# Questions at a Mixed Greasy and Charged Site on a VapC Toxin

How does a small antibody domain hold a surface that is oily in one place and positively charged in the next? A side chain that suits the oily part tends to leave polar groups unsatisfied, and one that suits the charges gains little from the oil. The site studied here poses that problem on a VapC family toxin from an Acidobacteriota bacterium; the sequence may be one domain of it. VapC proteins are the toxin halves of toxin-antitoxin pairs, and are typically ribonucleases.

The binder is a nanobody, a single antibody domain that makes contact mostly through three loops, CDR1, CDR2 and CDR3. Every structure and every outcome below comes from a computer model's judgement of the interface, not from a laboratory measurement. Whether any of these designs really binds is unknown.

Target: MQETLLDTDTISLFLRSQPSVMTEAGNYLKFYQGFTFSIISRFEVLRGLKIKNAQIQIAKFERISSISRVLNLNDAIILRASDIYADLYKHGQIIGDADILIAATALENNLPIITNNEKHFNRISGLQILNWNK

Starting nanobody: EVQLVESGGGLVQAGGSLRLSCAASGSISSLDQMGWYRQAPGKQRVVVASILGDDITSYSNSVKGRFTISRDNAKNTVYLQMNSLKPEDTAVYYCWLMSAVLRNYWGQGTQVTVSS

Here is the predicted structure of the unmutated complex.
């Protein structure tokens, strides 16, 4: 089974115990010690949980993060993200900056992305998209 | 490590109720996610319900409104109250725990049979 980068929405569904995501995560974790996700997704999950004062989910997510591959930004990712933005702008298909940075992280690490927001990510050339909530 | 022991399965008529219990032993944390899967003959094991902490619950669409999961942390026990049972609920029900470090543990299973 291939390592995959989890988008923010997939992590959030896992923390809320969404059944299909729990099943697919269980299959994935037979082969991997933890998840792989962007530092941008770590920010987005934490801000959402902190708004809700969801202390148990924050503690669980911090533990998950500590055993997971949390991928930082670097200059190669920034350069690719800027190329993606320029291409999407020229085609009138701009998506949010966070999604572009997450996609660039996936591309620079040669990883497919798991997301429930396929419409946004399918605009990005070369990105393999999977969905655990289908 | 963790060991899980189910009880409460059996034969019941359609429309009836059962309550499953799962006692967990070993090191158990409020960050551990617990729940129930079921496996009907010839089908894959699928999630039925899960709980994180005291009250963060999730249910499959086929059981929403009929089944209730709850957890007693003092007894390290999770319960599945199954009401309005249907023949299609017939399966082996497995207690399940996922630790905070994403390790999975399974019980041996308990048979639930719902007759017409």

Numbers run sequentially along each chain, so they do not follow an antibody numbering scheme. On the target, F14, M22, L29, I64 and I67 offer nonpolar surface, K60, R63 and R16 bring positive charge, and S17 and G26 offer polar groups. The starting nanobody is the first incumbent, and each variant is compared with the incumbent of its moment.

## CDR1, CDR2 and the S17 loop

What happens when the small polar S58 in CDR2 becomes a branched, greasy isoleucine, S58I?

Result: The variant ranks far worse, and the incumbent stays. The side chain of S58 hydrogen-bonds to the backbone of target S17 and rests against that residue. With I58 the model settles on no reliable placement, so new contacts cannot be read. Isoleucine's extra bulk may be hard to fit here.

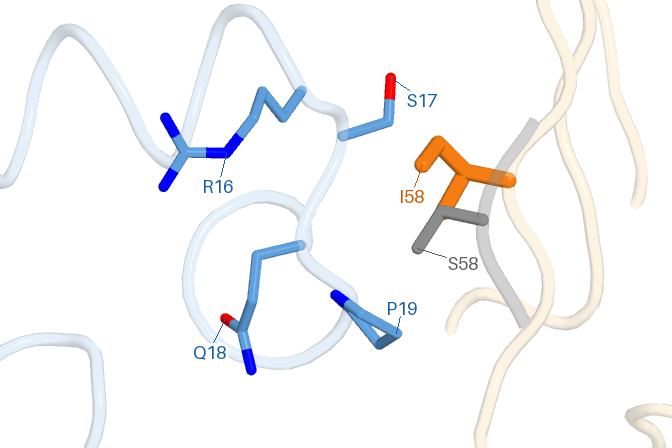
Close-up of S58I near target R16, S17, Q18 and P19, with the old side chain in gray, the new one in orange and the target's residues in blue. Each close-up shows one of several predicted models, with close polar atoms joined by dashes; the text follows the consensus of the predictions, so the two can differ.

Can an aromatic ring replace the polar amide at CDR1 position 33, Q33F?

Result: Predicted affinity increases, and Q33F is carried forward. Q33 hydrogen-bonds to target S17 and K60. F33 gives up those bonds and lies against F14, L15, M22 and K60 instead. The gain plausibly comes from the ring's nonpolar contact with this greasy patch.

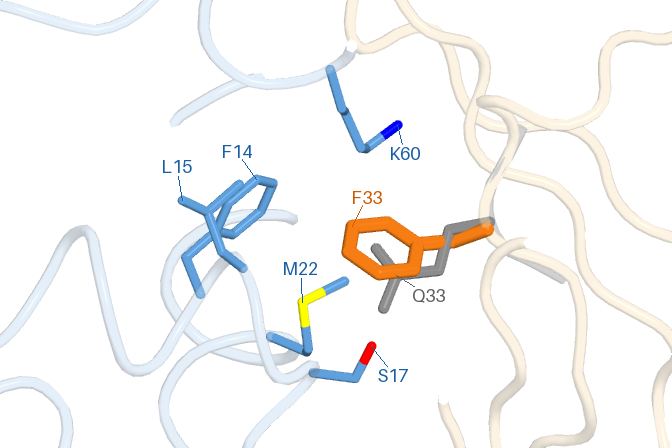
Close-up of Q33F with target F14, L15, S17, M22 and K60.

How does the interface respond to two substitutions together, Y59I at the end of CDR2 and L102S in CDR3?

Result: This variant comes out far behind in the prediction, so neither substitution is kept. Y59 only grazes target P19, whereas L102 sits among F14, L29, F35, I64 and I67. No dependable pose emerges for the pair. Serine is small and polar, a likely poor match for that nonpolar pocket, though the Y59I change may share the blame.

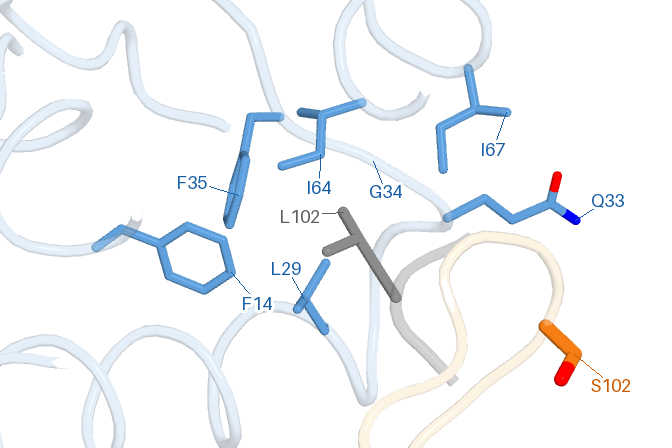
Close-up of L102S, laid onto the earlier design's pose, with target F14, L29, Q33, G34, F35, I64 and I67.

What if CDR1 changes at two places, L31W+F33T, making one side chain larger and the other smaller?

Result: Predicted binding is greatly reduced, and the incumbent keeps L31 and F33. L31 rests against target A59 while its backbone hydrogen-bonds to K60; F33 covers F14, L15, M22 and K60. The variant has no trustworthy placement to compare. Tryptophan's size beside A59 is one possible cause, but the pair cannot show which substitution matters.

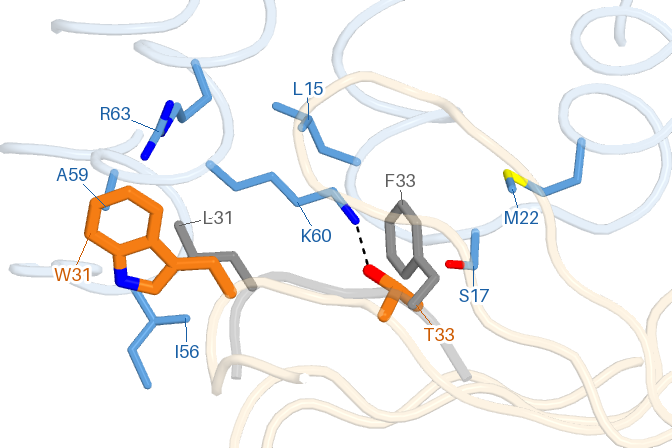
Close-up of L31W and F33T with target L15, S17, M22, I56, A59, K60 and R63.

Does CDR2 accept a valine and a histidine side by side, S58V+Y59H?

Result: The variant ranks far worse than the incumbent and is dropped. It replaces S58, with its side-chain hydrogen bond to the backbone of S17, and Y59, with its light touch on P19. Again the model finds no pose firm enough to read. Valine is bulkier than serine, which may count against it, but the histidine's share is unknown.

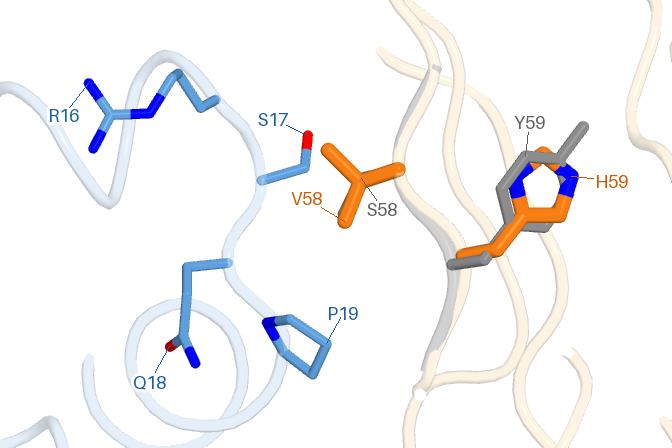
Close-up of S58V and Y59H, laid onto the earlier design's pose, with target R16, S17, Q18 and P19.

## CDR3 near G26 and I67

What do two CDR3 substitutions do together, V101T, which adds a hydroxyl, and N104Q, which lengthens an amide?

Result: The pair comes out ahead in the prediction, and both substitutions join the incumbent. V101 rests against target I67; T101 merely brushes I67 and the target's own Q33. N104 has only a slight contact with G26, while the side chain of Q104 hydrogen-bonds to that residue's backbone. The longer amide's new bond is a plausible source of the gain, though the two substitutions are not separated.

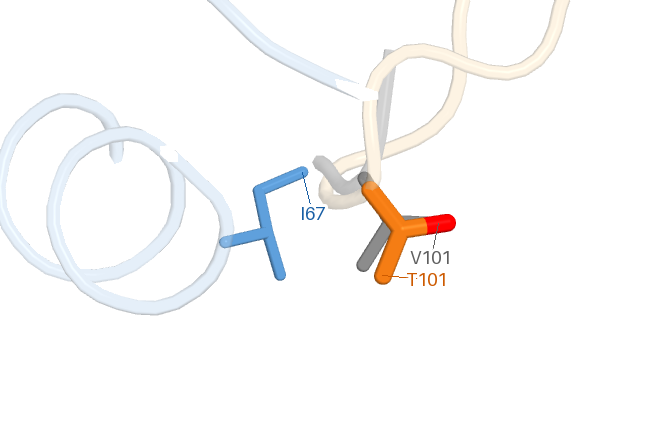
Close-up of V101T with target I67.

## The K60 and R63 face, with CDR2 alongside

How does the incumbent take a ring in CDR1 and a branched side chain in CDR2, L31F+S58V?

Result: Predicted affinity decreases by a large margin, and neither substitution is carried forward. L31 touches A59 and R63 and bonds through its backbone to K60, but F31 holds no lasting contact. V58 lies against S17 and P19 without the serine's hydrogen bond. The pose shifts, and the binder's F33, L52 and I56 lose contacts with L15, I56 and Q57 respectively. D32 gains a salt bridge with R63, which evidently does not compensate in the prediction. Poor fit of the bulkier side chains may drive the shift.

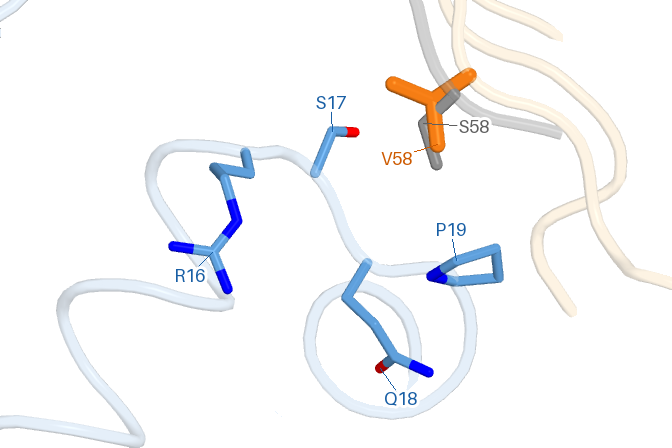
Close-up of S58V with target R16, S17, Q18 and P19.

What follows from a rigid proline and a slightly larger hydroxyl residue in CDR2, I56P+S58T?

Result: The variant ranks worse, so the incumbent stands. Binder I56 rests against target Q57, a contact that P56 does not keep. T58 lies against S17 and P19 but lacks the hydrogen bond that S58 makes to the S17 backbone. Nearby, the binder's T57 picks up a hydrogen bond to S17. Loss of the isoleucine's nonpolar contact may contribute, but the substitutions are tested only as a pair.

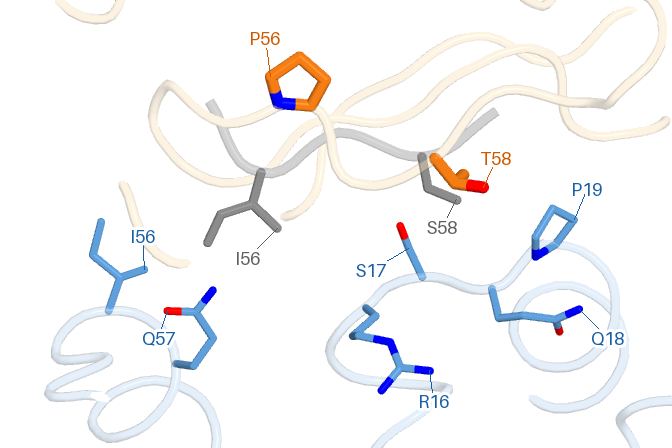
Close-up of I56P and S58T with target R16, S17, Q18, P19, I56 and Q57.

Can CDR2 position 52 swap a greasy side chain for a polar one, L52N?

Result: Predicted binding is essentially unchanged, and L52 stays in the incumbent. L52 lies against target I56 and K60, while the side chain of N52 hydrogen-bonds to the backbone of L15. T101 also gains contact with R63, but S50 loses a hydrogen bond to S17 and binder I56 loses its contact with Q57. The new polar contacts seem roughly to offset the lost ones.

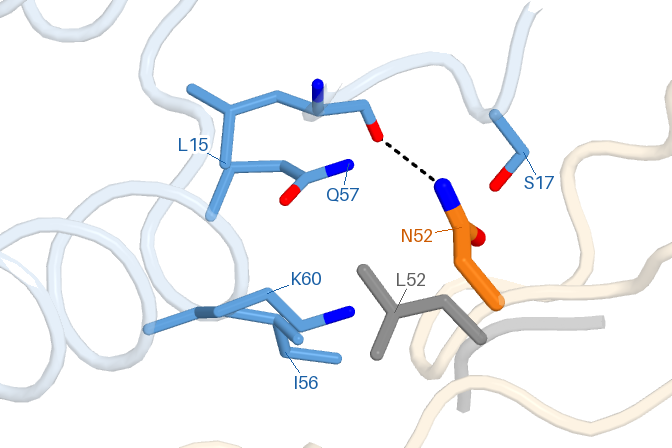
Close-up of L52N with target L15, S17, I56, Q57 and K60.

Does a larger polar side chain in CDR3, A100N, alter the picture?

Result: It ranks about level with the incumbent, which keeps A100. Alanine and asparagine both rest against target R63, and no other contact changes. That similarity fits the flat outcome.

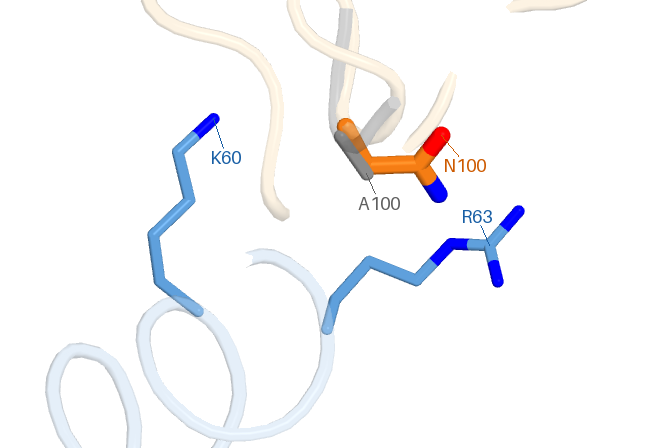
Close-up of A100N with target K60 and R63.

Would more acid in CDR1 suit the positively charged face, L31E+D32E?

Result: The variant comes out behind in the prediction and is not adopted. E31 keeps the contact with A59 and the backbone hydrogen bond to K60, but loses L31's contact with R63. Position 32 touches K60 lightly before and after. No salt bridge appears, so the added charge may not repay the loss of a nonpolar leucine.

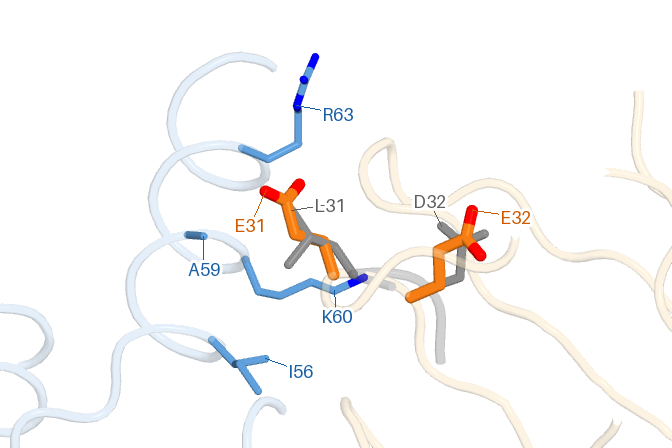
Close-up of L31E and D32E with target I56, A59, K60 and R63.

## The CDR2 edge by R16, S17 and P19

What if CDR1 gains an acid while CDR2 loses a side chain altogether, S30D+S58G?

Result: Predicted binding is improved, and both substitutions are carried forward. S30 has no lasting contact, whereas D30 rests against target I56. G58 gives up the serine's hydrogen bond and only skims R16, S17 and P19. Around it, V46 gains contact with T23, and binder I56 gains contact with R16 and a backbone hydrogen bond to S17; F33 loses L15, and S50 loses a hydrogen bond to S17. Glycine's small size may ease the fit at this edge, but the pair leaves the credit undivided.

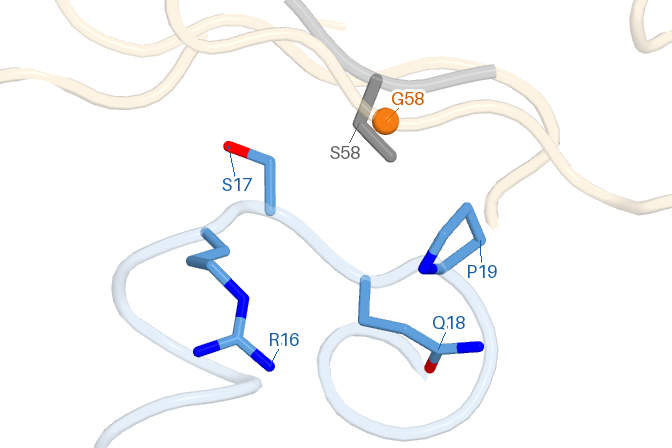
Close-up of S58G with target R16, S17, Q18 and P19.

How does the new incumbent handle two charged residues in CDR2, I51E+G58K?

Result: It ranks far worse, and the incumbent keeps I51 and G58. Position 51 has the same faint touch on S17 either way. K58 makes fuller contact with R16, S17 and P19, F33 regains L15, and the side chain of S50 bonds to the S17 backbone. Against that, D30 and binder I56 both lose target I56, and binder I56 loses its backbone bond to S17. A positive lysine beside the positive R16 may be unfavorable, though I51E is not ruled out as a cause.

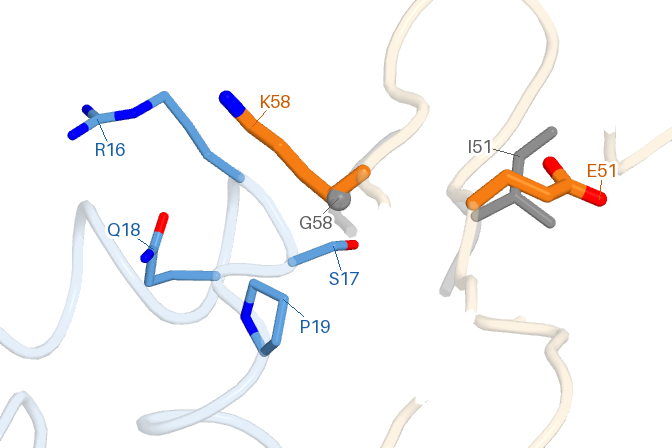
Close-up of I51E and G58K with target R16, S17, Q18 and P19.

Can an acid in CDR2 reach the target's lysine if the neighboring tyrosine also loses its hydroxyl, S50E+Y59F?

Result: The variant ranks worse, and neither substitution is kept. S50 lightly touches S17 and M22; E50 forms a salt bridge with K60 and rests against I56. Y59's slight contact with P19 disappears in F59. The nanobody also adopts a different pose, so these local contacts do not explain why a gained salt bridge accompanies a weaker prediction.

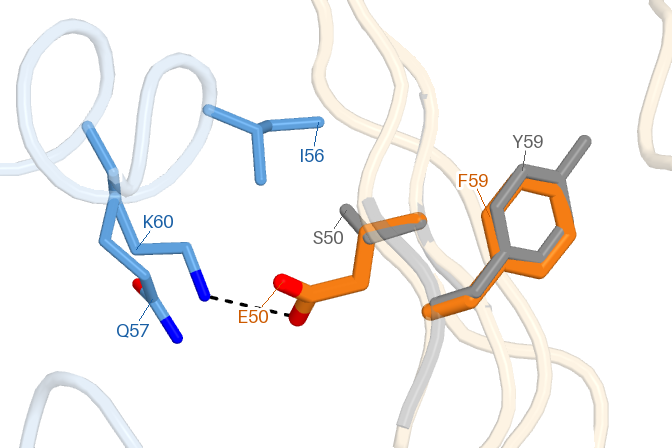
Close-up of S50E and Y59F, with the old binder laid onto the new pose, and target I56, Q57 and K60.

What becomes of CDR1 when its acid and its ring both give way to small polar residues, D30S+F33N?

Result: The prediction shows no real change, and the incumbent retains D30 and F33. S30 just brushes target I56, where D30 rests against it. F33 covers F14, S17, M22 and K60; N33 keeps M22 and hydrogen-bonds to S17 and K60. Those bonds may balance the lost aromatic contact.

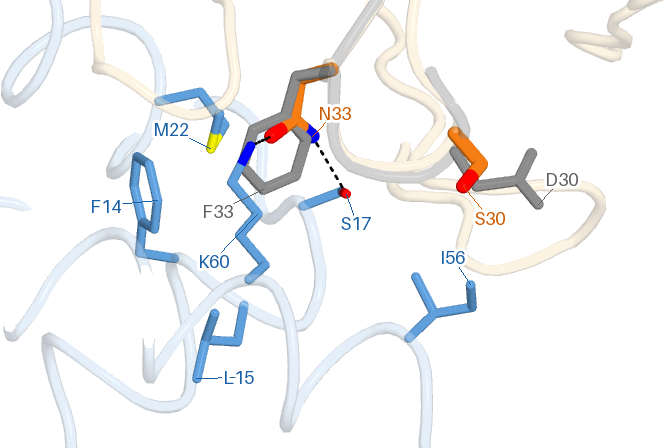
Close-up of D30S and F33N with target F14, L15, S17, M22, I56 and K60.

Can a large aromatic side chain fill the space at glycine 58, G58Y?

Result: Predicted affinity drops sharply, and G58 remains. Y58 lies against S17 and P19, where glycine has only faint contact. F33 gains L15 but loses S17, and S50 gains a hydrogen bond to S17. Meanwhile V46 loses T23 and V47 loses M22. Tyrosine's bulk probably disturbs the neighboring fit more than its own contacts repay.

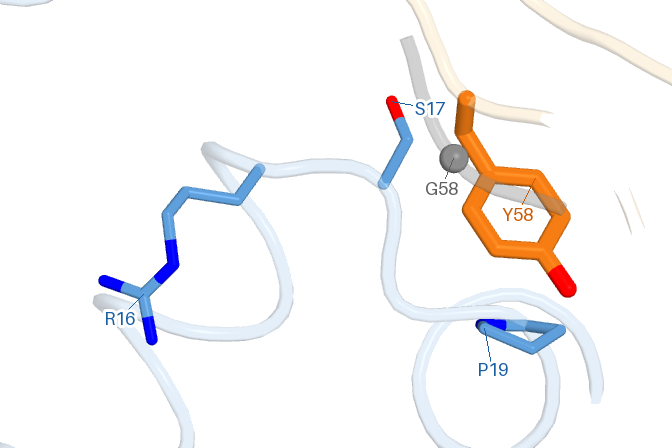
Close-up of G58Y with target R16, S17 and P19.

And next door, does a flexible, charged residue serve in place of the tyrosine, Y59K?

Result: This variant falls far behind the incumbent in the prediction, so Y59 stays. Both side chains touch P19 only lightly. D30 and binder I56 lose their contacts with target I56, but these changes seem too modest to explain so large a drop.

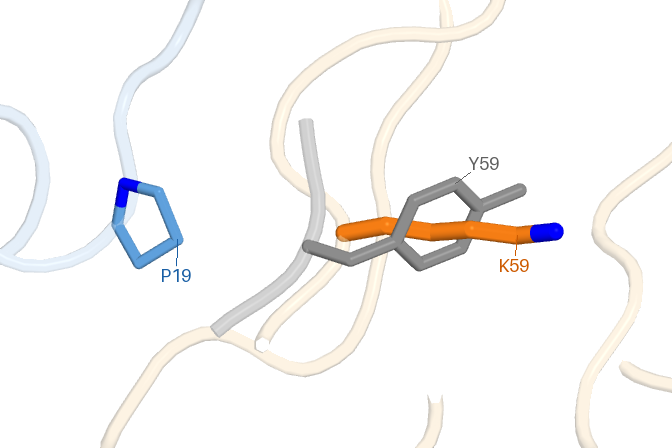
Close-up of Y59K with target P19.

What if the ring at position 33 returns to the original amide, F33Q?

Result: It ranks about the same as the incumbent, which keeps F33. The ring touches F14, S17, M22 and K60, while Q33 hydrogen-bonds to S17 and stays against M22. In this context, polar bonding appears to stand in for the wider aromatic contact.

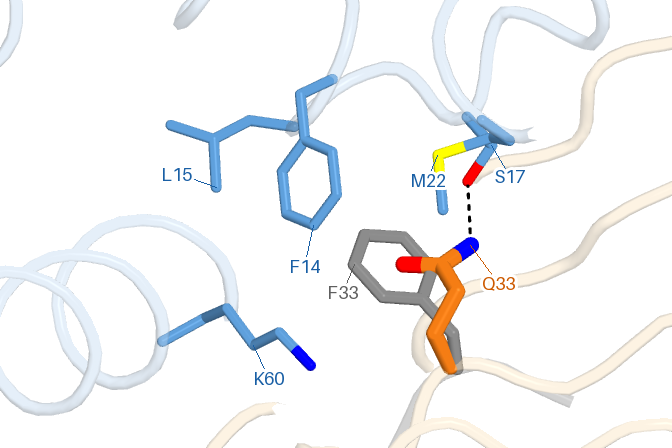
Close-up of F33Q with target F14, L15, S17, M22 and K60.

## The whole interface

Which design leads overall? It is the incumbent that carries S30D+Q33F+S58G+V101T+N104Q, and it ranks far better than the starting nanobody. The model is confident in its predicted interface.

Final design: EVQLVESGGGLVQAGGSLRLSCAASGSISDLDFMGWYRQAPGKQRVVVASILGDDITGYSNSVKGRFTISRDNAKNTVYLQMNSLKPEDTAVYYCWLMSATLRQYWGQGTQVTVSS

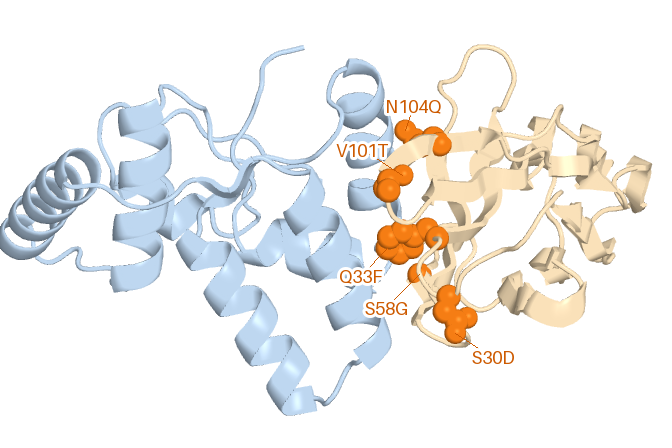
The whole final complex, with the target in pale blue, the binder in pale orange and the side chains that differ from the start as orange spheres.

## What this target wants from a binder

Which positions carry the interface? In the model, L102 fills the nonpolar pocket of F14, L29, F35, I64 and I67, with M98 and W96 covering nearby greasy surface. The predictions favor keeping a nonpolar side chain at 102, although L102S is tried only alongside Y59I. L31 lies by A59 and K60, and every variant that replaces it ranks worse, always with a second substitution present.

Where is there freedom? Position 33 accepts either a ring over the greasy patch or an amide that bonds to S17: phenylalanine ranks better early on, yet glutamine and, alongside D30S, asparagine later match it. Leucine and asparagine rank alike at 52, as do alanine and asparagine at 100. A glutamine at 104 can bond to the G26 backbone, but its benefit is not separated from that of V101T. Nor is D30 shown to be essential.

What is best avoided? The predictions disfavor bulk at 58: isoleucine and tyrosine fail to keep pace on their own, as do valine, threonine and lysine in pairs. Serine or glycine suits that edge better. Y59 is best left alone, since lysine there ranks far worse by itself. Finally, an acid aimed at K60 or R63 is no sure gain, because salt bridges to them appear in variants that still rank worse.